Antibody mutations at the interface with UPF0235 protein H0W84_05565

The target is UPF0235 protein H0W84_05565 from Bacteroidota.

Target sequence: MKRLDKNTMIPLIVKIKPGAFKDEISVDAEENWIIKIKGKSIDGEANIYLIKFLATEFDLRKSDIVLEKGLTSRFKKINVNIDQARFEKLVEKYKK

Starting antibody Fv, numbered sequentially along each chain: VH: QVQLVQSGAEVKKPGSSVKVSCKASGGSSSIYIISWVRQAPGQGLEWMGGIFTMLGATNYAQKFQGRVTITADESTSTAYMELSSLRSEDTAVYYCARFSLGVYPEIDIWGQGTMVTVSS VL: DIQMTQSPSTLSASVGDRVTITCRASRDILNELAWYQQKPGKAPKLLIYLASSLQSGVPSRFSGSGSGTEFTLTISSLQPDDFATYYCQQSYDILLLTFGGGTKVEIK

The two are predicted to dock like this:
């Protein structure tokens, strides 16, 4: 059912923490998305890596994840093609 | 039940400056944007600028570039908007508004508004 | 800057009428558009976010549609409480928000 409305995009602002011990997604108590990645790069290759990581974690296609130009190197705006019910389950999955 | 509380009404002379405060009660460490929006009598909403809290990044509408300065003090959860070189057409209600960047990004909270009157 | 063009600027209607307000963006903003209601002397109130999502506590007679560059707000059956001014606002560029010029809905 997630293909019924292809113009339904959920915008996220995610905080990127490079140089982490492992790749990890979390949502804090104030609903901020925090994404730890093992590599130190925060450029275009890191963006490709981020899209692949998010697609795998969210069980979506890479084309369902659209990375907008970053606010800064550590904060990215990402649009996700996902229905709201599925997205709410993801939020609960990653809440710490 | 976060609220945005703004400083009181001000009467100013042309050529002076005004600084309006916007304090978030209820405290929050989440990342958000405080926007400043004004509305002259009988007119529409006009975005002046905003600040991405915790980063200090600001941006201003072109019309106000050079006259507006937006700052934030995270220790007091207070944002400020300063408008300089005031003119009579700057008479307006000035609102602060929070744009939440969480899982449902939206402007979810407006301040009560601050009337600024510029008259000689 | 993303310019938001709202029409009409003023609309006269009777209780029970279906009201449609249009907002056009100068570029593709996906679904990142909100609708606000404002009554005199009050701060704006969020009605709809992400083009079509109804804010909690907002009556179901309000609906939003559109994506890309064209968006509409519809009030299916106008009520006395709905005489107000309505604004669209894009949030695609979150550091450069812009509003439409507003639509005043008046009693006919």
């Amino acid at each position: 059912m997630k293909r019924l409305d292809k113009n339904t995009m959920i915008p996220l602002i995610v905080k990127i923490k490079p140089g982490a011990f492992k790749d990890e997604i979390s949502v804090d108590a104030e609903e901020n998305w925090i994404i730890k990645i093992k590599g130190k790069s925060i450029d275009g290759e890191a963006n490709i890596y981020l899209i692949k990581f998010l697609a795998t974690e969210f069980d979506l296609r890479k084309s369902d994840i659209v990375l907008e130009k970053g606010l800064t190197s550590r904060f990215k705006k990402i649009n996700v093609n996902i229905d709201q019910a599925r997205f709410e389950k993801l939020v609960e999955k990653y809440k710490k | 039940q976060v609220q945005l509380v703004q400083s009181g009404a001000e009467v100013k002379k042309p050529g002076s400056s005004v600084k309006v405060s916007c304090k978030a009660s209820g405290g929050s460490s989440s990342i958000y944007i405080i926007s400043w929006v004004r509305q002259a009598p009988g007119q529409g909403l006009e975005w002046m600028g905003g600040i991405f809290t915790m980063l200090g990044a600001t941006n201003y509408a072109q019309k106000f570039q050079g006259r507006v300065t937006i700052t934030a003090d995270e220790s007091t959860s207070t944002a400020y908007m300063e408008l300089s070189s005031l003119r009579s057409e700057d008479t307006a209600v000035y609102y602060c508004a929070r744009f939440s960047l969480g899982v449902y990004p939206e402007i979810d909270i407006w301040g009560q508004g601050t009337m600024v009157t510029v008259s000689s | 800057d993303i310019q938001m063009t709202q029409s009409p600027s003023t609309l006269s209607a009777s209780v029970g009428d279906r009201v449609t307000i249009t907002c056009r963006a100068s570029r593709d903003i996906l679904n990142e558009l909100a609708w606000y209601q404002q009554k005199p002397g009050k701060a704006p109130k969020l009605l709809i976010y992400l083009a079509s999502s109804l804010q909690s506590g907002v009556p179901s007679r309000f609906s939003g549609s559109g994506s890309g560059t064209e968006f509409t707000l519809t009030i299916s059956s106008l009520q006395p409480d709905d005489f107000a001014t309505y604004y669209c606002q894009q949030s695609y560029d979150i550091l450069l928000l812009t509003f439409g010029g507003g639509t005043k809905v008046e009693i006919k």

All structures and effects described here come from computational prediction, and real binding may differ.

Trial 1. Heavy L55V in CDR-H2 and light L95F in CDR-L3 together leave computed binding about the same. The shorter valine at heavy 55 trades contact with target F75 for contact with target T72, while the phenylalanine at light 95 gives up the leucine's contact with target L71. Elsewhere, new interactions appear, including a backbone hydrogen bond between heavy V103 and target E31 and a salt bridge between light D28 and target K6. Gains and losses may simply cancel. The starting design remains the incumbent, the best design so far.

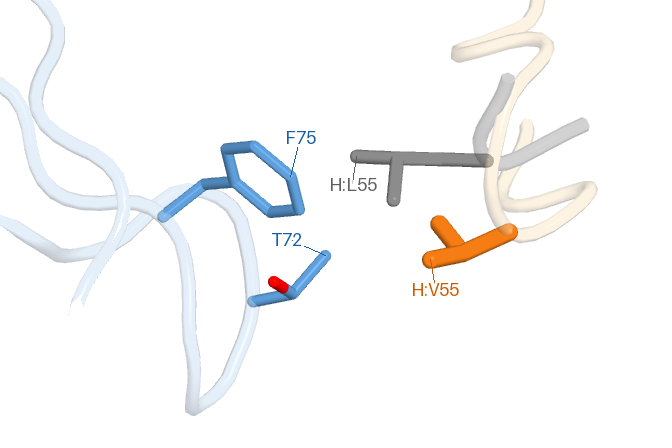
Heavy L55V beside target T72 and F75, with the old side chain in gray, the new one in orange and target residues in blue. The close-ups each come from a single predicted structure, whose polar contacts are dashed; a bond that most other predictions lack is treated as absent in the text.

Trial 2. With light N31Q in CDR-L1, the antibody is predicted to bind more tightly. The asparagine lies against target M9 and hydrogen-bonds to its backbone, whereas the glutamine, the same amide on a longer arm, only grazes target T8 and M9. Heavy P105 gains contact with target I13, but hydrogen bonds from heavy I31 to target N32 and from light Y92 to target E68 disappear. These contacts do not explain the gain. The mutant becomes the incumbent.

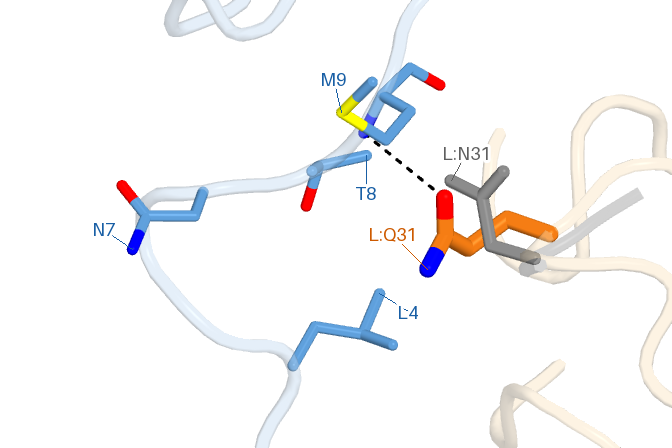
Light N31Q with target N7, T8 and M9.

Trial 3. Heavy I31L in CDR-H1, heavy L55F, heavy Y104D in CDR-H3 and light I94R in CDR-L3 rank far worse as a set. The mutant cannot be placed reliably on the target, so only the old contacts offer clues. Heavy I31 rests against target K15, N32 and F75, and heavy L55 against target T72 and F75. Heavy Y104 covers target I10 and F87 and hydrogen-bonds to target Q84, while light I94 meets target I13 and L71. Putting charges on these last two largely nonpolar patches is plausibly costly, since a buried charge must shed its water, but no single mutation can be blamed. The incumbent stays.

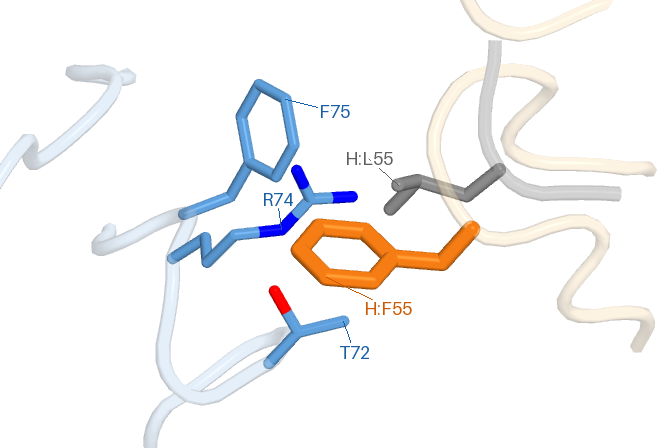
Heavy L55F, laid onto the incumbent's pose, with target T72, R74 and F75.

Trial 4. Heavy L55I is combined with light L30N and E32S in CDR-L1 and light Y92H in CDR-L3, and the ranking hardly moves. The isoleucine keeps the contacts with target T72 and F75, and the histidine keeps the backbone hydrogen bond to target K77. Light N30 only brushes target M9, where the leucine sat firmly. Light S32 loses the glutamate's salt bridge to target K77 and most of its contact with target P11. Heavy V103 newly reaches target V27, but the contacts do not make clear why so many losses are tolerated. None of these mutations is kept.

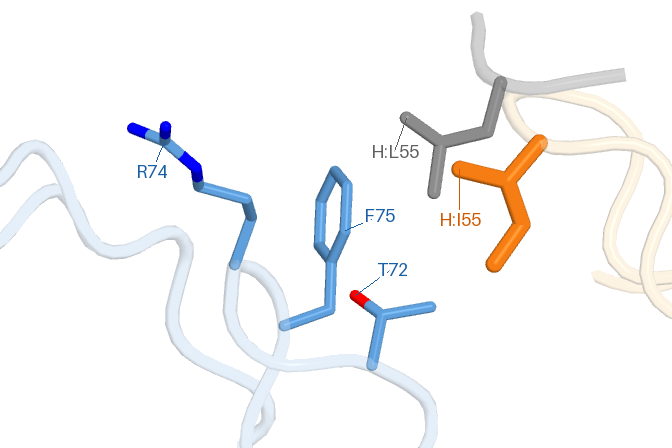
Heavy L55I with target T72, R74 and F75.

Trial 5. Computed binding goes up with heavy S30G in CDR-H1 and heavy M54E in CDR-H2. The glycine gives up the serine's hydrogen bond to target E30. The methionine has no lasting contact with the target, but the glutamate that replaces it forms a salt bridge with K15, on a target strand. Light Y92 also recovers its hydrogen bond to target E68. Turning an idle side chain into a partner for a lysine is the likeliest source of the gain, although neither mutation is tested alone. Both are carried forward.

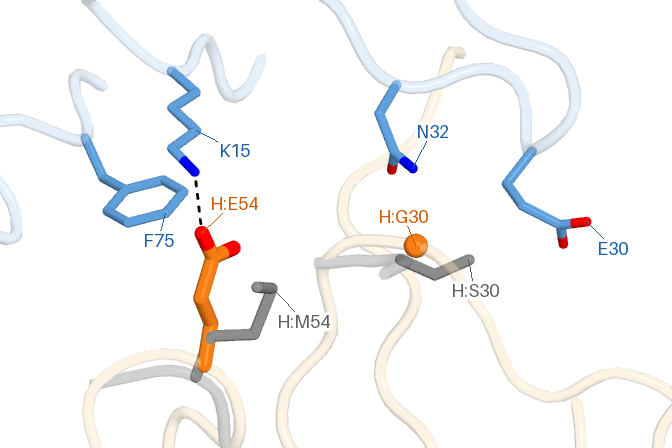
Heavy S30G and M54E with target K15, E30, N32 and F75.

Trial 6. The pairing of light S53V in CDR-L2 with light I94H is predicted to be harmful. The valine makes fuller contact with target Q84 than the serine does. The histidine still touches target I13 but loses target L71, which the isoleucine also reaches. A flat, polar ring may suit these aliphatic residues less well than a branched hydrocarbon, though the valine could share the blame. The incumbent is unchanged.

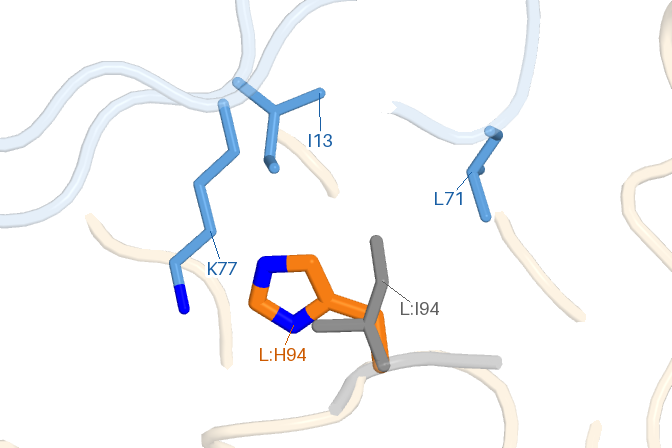
Light I94H with target I13, L71 and K77.

Trial 7. Light S53G on its own is predicted to be harmless, but brings no gain. The serine only skims target Q84, and the glycine stays clear of the target. Across the interface, heavy Y32 takes over contacts with target K15 and F75 from heavy I31. The side chain at light 53 apparently contributes little in this setting. The incumbent keeps its serine.

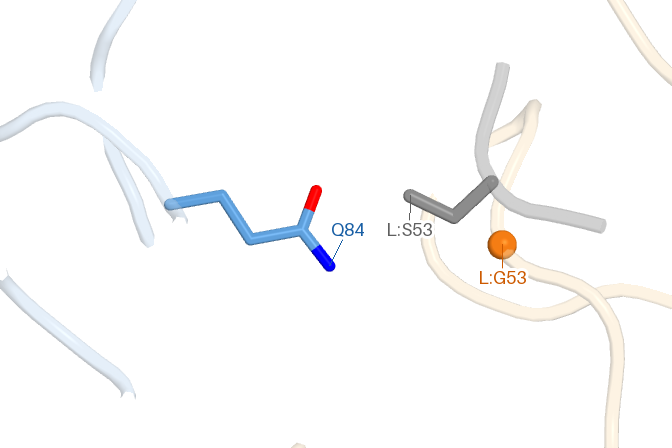
Light S53G beside target Q84.

Trial 8. A mutant carrying heavy E54A, heavy Y104N, light S53R and light I94L is predicted to bind more weakly. The alanine removes the salt bridge to target K15. The asparagine loses the tyrosine's hold on target I10, Q84 and F87, and neighboring heavy P105 comes away from target P11 and I13. Light R53 does hydrogen-bond to target Q84, and light L94 preserves the contacts with target I13 and L71. The heavy-chain mutations are therefore the stronger suspects, though their effects cannot be separated. The set is discarded.

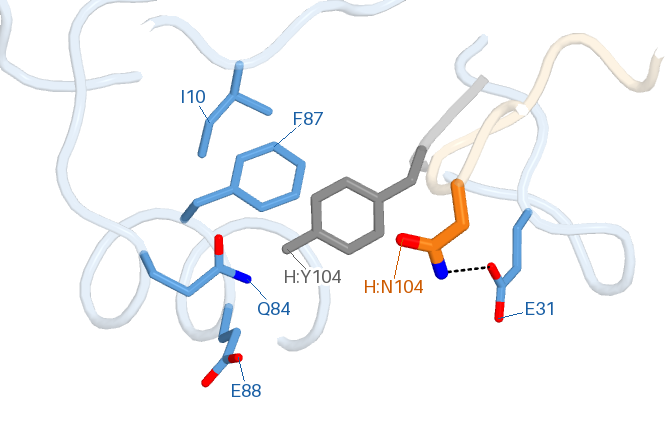
Heavy Y104N with target I10, Q84, F87 and E88.

Trial 9. Heavy L55I, this time with heavy S100N in CDR-H3, ranks better. The isoleucine keeps the leucine's contact with target T72 but loses that with target F75, and neither residue at heavy 100 engages the target. The visible gain lies elsewhere, in a hydrogen bond from light S53 to target Q84. An indirect effect on loop shape is possible, but the contacts at the mutated positions give no explanation. Both mutations join the incumbent.

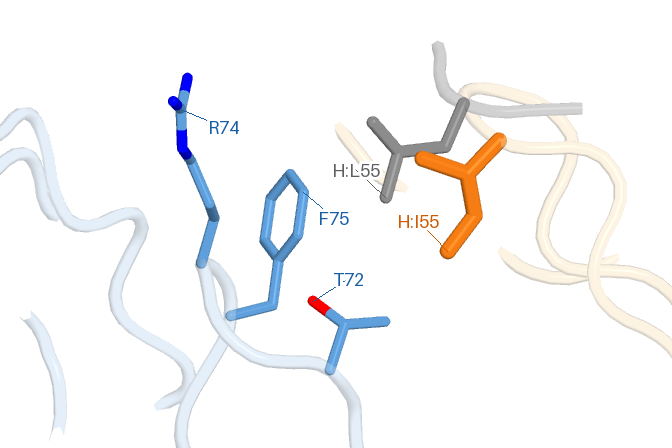
Heavy L55I near target T72, R74 and F75.

Trial 10. Light Y92K is predicted to be helpful. The tyrosine's hydrogen bond to E68, in a target loop, becomes a salt bridge, and the backbone hydrogen bond to target K77 survives. The lysine comes close to the like charge of target K77, just as light E32 now does to target E68. However, each also has an oppositely charged partner, with light E32 bridging to target K77. This alternation of charges probably outweighs the repulsion. The lysine is carried forward.

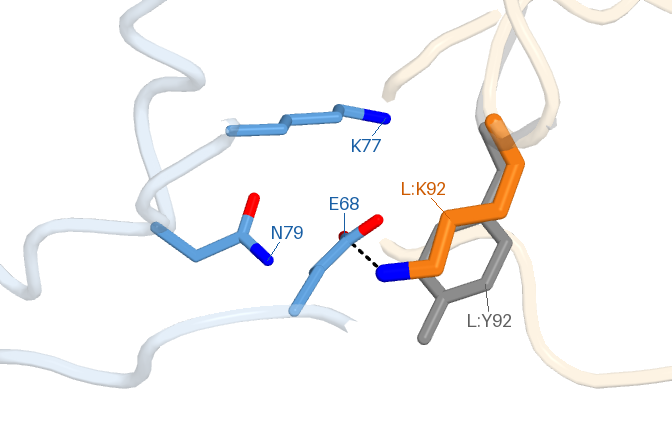
Light Y92K with target E68, K77 and N79.

Trial 11. Computed binding goes down sharply with heavy P105I in CDR-H3. The isoleucine touches target I13 just as the proline does, so the differences lie elsewhere. Heavy V103 loses its backbone hydrogen bond to target E31 and its contact with target V91, and heavy E54 slips off target F75. Proline's ring restricts the backbone, and it likely holds CDR-H3 in a shape that presents its neighbors to the target. The incumbent retains it.

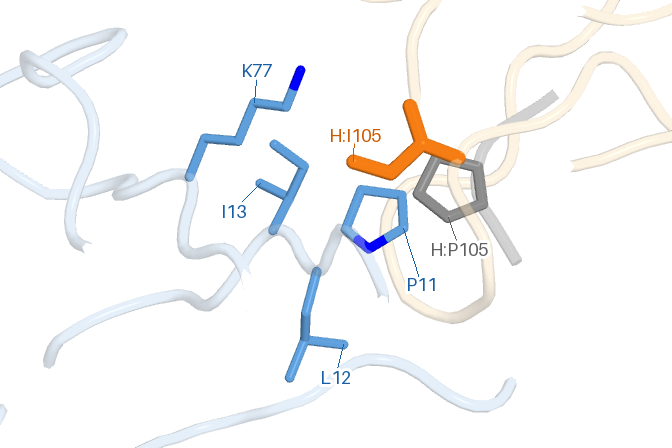
Heavy P105I with target P11, L12, I13 and K77.

Trial 12. The conservative mutation light E32D ranks worse. Aspartate keeps the salt bridge to target K77 and remains near the like charge of target E68, but it is one methylene shorter and no longer lies against target P11. It may pay the same electrostatic price for a poorer fit. Since serine is tolerated here among the mutations of trial 4, the lost P11 contact is unlikely to be the whole explanation. The glutamate stays.

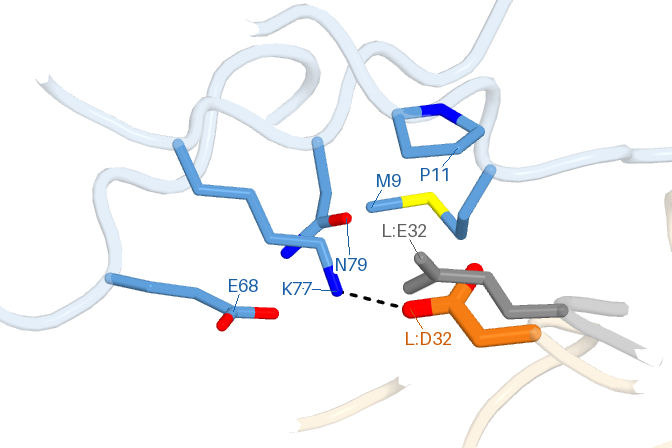
Light E32D with target P11, E68 and K77.

Trial 13. When light E32S is combined with light K92Y, the antibody is predicted to bind far more weakly. The serine cannot bridge to target K77 and scarcely reaches target P11, while the restored tyrosine offers target E68 a hydrogen bond in place of a salt bridge. Light S53 also loses its hydrogen bond to target Q84. Some loss is expected from undoing trial 10, and removing both charged partners may deepen it. Comparison with trial 4 suggests that the cost of E32S depends on the residues around it. Neither mutation is kept.

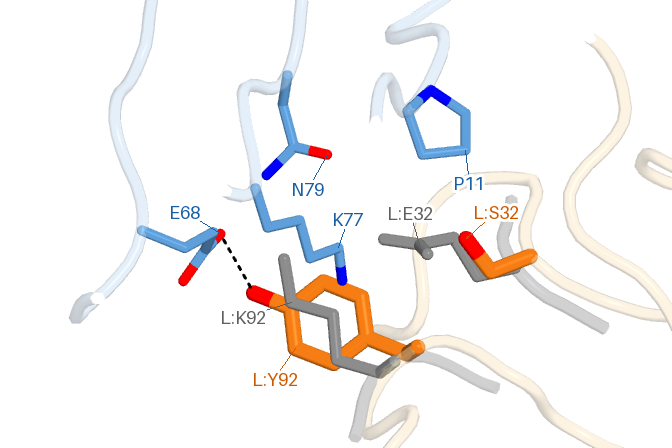
Light E32S and K92Y with target P11, E68, K77 and N79.

Trial 14. Heavy S29N and I31G, both in CDR-H1, bring computed binding down. The asparagine loses the serine's hydrogen bond to target E30, although heavy S28 picks one up. The glycine abandons the isoleucine's contacts with target K15 and F75 and its backbone hydrogen bond to target N32. Heavy L101 now meets target F75, apparently without making up the difference. Removing the isoleucine's bulk, and perhaps loosening the loop, seems the likelier cause, but the pair is not separated. The incumbent stands.

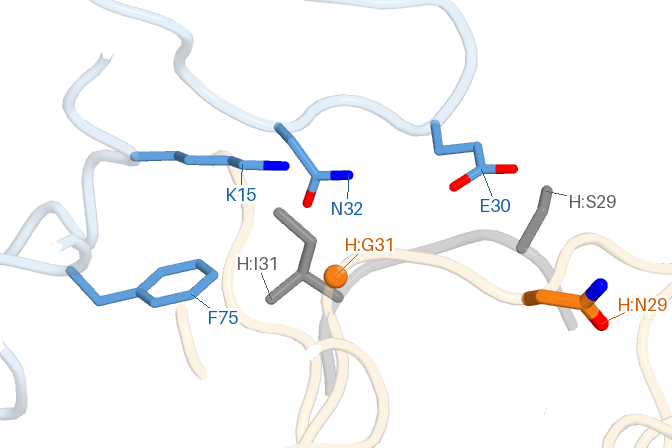
Heavy S29N and I31G with target K15, E30, N32 and F75.

Trial 15. Heavy Y32A in CDR-H1, heavy T53V in CDR-H2, and heavy V103I and E106K in CDR-H3 give a design predicted to bind more tightly. Of these positions, only heavy 103 consistently touches the target, before or after. The isoleucine keeps the backbone hydrogen bond to target E31 and the contact with target V91, and exchanges target F87 for W33. Heavy Y104 adds contact with target E88, while heavy S29 loses its hydrogen bond to target E30. The extra methyl group may fit this hydrophobic patch better, but the other mutations could act through loop shape or overall charge. All four are carried forward.

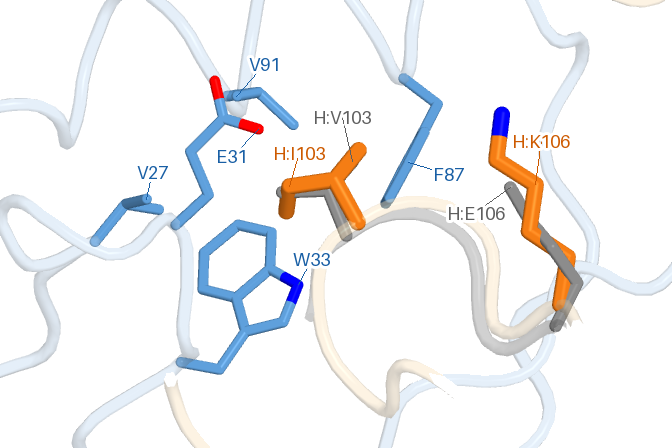
Heavy V103I and E106K with target V27, E31, W33, F87 and V91.

Trial 16. Heavy I103N with light S53L makes little difference to computed binding. The asparagine retains a backbone hydrogen bond to target E31, hydrogen-bonds to target W33, and touches target F87 instead of V91. The leucine rests against target Q84, which loses its hydrogen bonds to both light 53 and heavy Y104. Heavy 103 thus seems able to accept a polar side chain that finds a partner, unless the two mutations offset each other. The incumbent is retained.

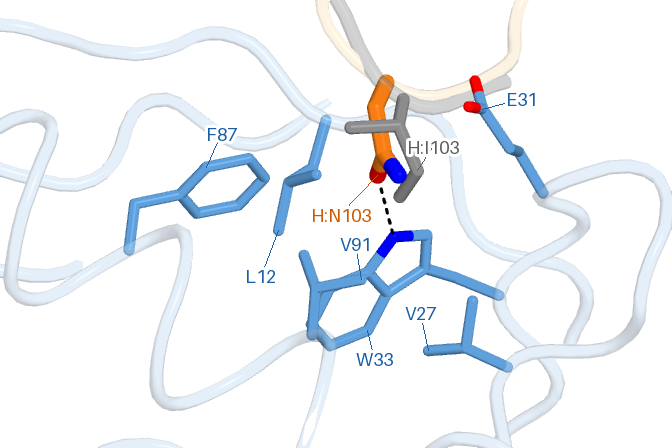
Heavy I103N with target E31, W33, F87 and V91.

The best design overall comes from trial 15. It carries heavy S30G, Y32A, T53V, M54E, L55I, S100N, V103I and E106K, together with light N31Q and Y92K. It ranks far better than the starting antibody, and its interface is predicted with confidence.

Final sequence: VH: QVQLVQSGAEVKKPGSSVKVSCKASGGSSGIAIISWVRQAPGQGLEWMGGIFVEIGATNYAQKFQGRVTITADESTSTAYMELSSLRSEDTAVYYCARFNLGIYPKIDIWGQGTMVTVSS VL: DIQMTQSPSTLSASVGDRVTITCRASRDILQELAWYQQKPGKAPKLLIYLASSLQSGVPSRFSGSGSGTEFTLTISSLQPDDFATYYCQQSKDILLLTFGGGTKVEIK

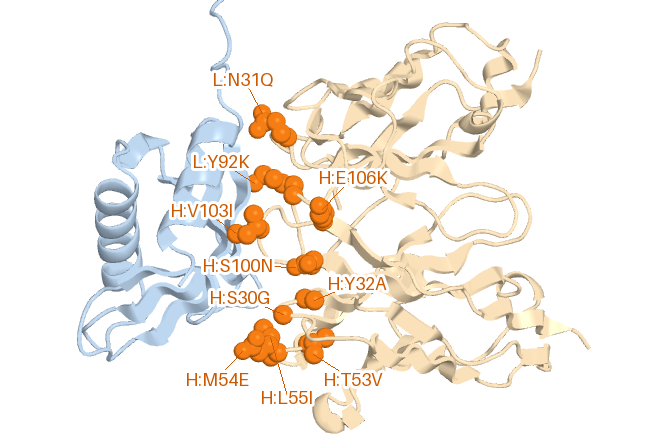
The whole final complex, with the target in pale blue, the antibody in pale orange and side chains that differ from the start as orange spheres.

The predictions favor a binder that covers this target's nonpolar patches and pairs with the charges beside them. CDR-H3 is central: proline at heavy 105 sits by target P11 and appears to shape the loop, while tyrosine at heavy 104 covers target I10 and F87 and hydrogen-bonds to Q84 and E88 on the helix. Heavy 103 bonds to the backbone of target E31 and, as isoleucine, meets target W33 and V91. Aliphatic side chains are favored at heavy 31, against target F75, and at light 94, against target L71, although the evidence for these and for heavy 104 comes only from combined mutations.

Among polar residues, the predictions favor glutamate at heavy 54 for target K15, lysine at light 92 for target E68, and glutamate over aspartate at light 32 for target K77. They also prefer glutamine to asparagine at light 31, where it hydrogen-bonds to the backbone of target M9 in the final design. Heavy 55 and light 53 appear more forgiving. The predictions argue most clearly against replacing heavy P105 with isoleucine or removing both charges at light 32 and 92. More tentatively, they discourage small polar residues at heavy 104, glycine at heavy 31, and polar or charged residues at light 94.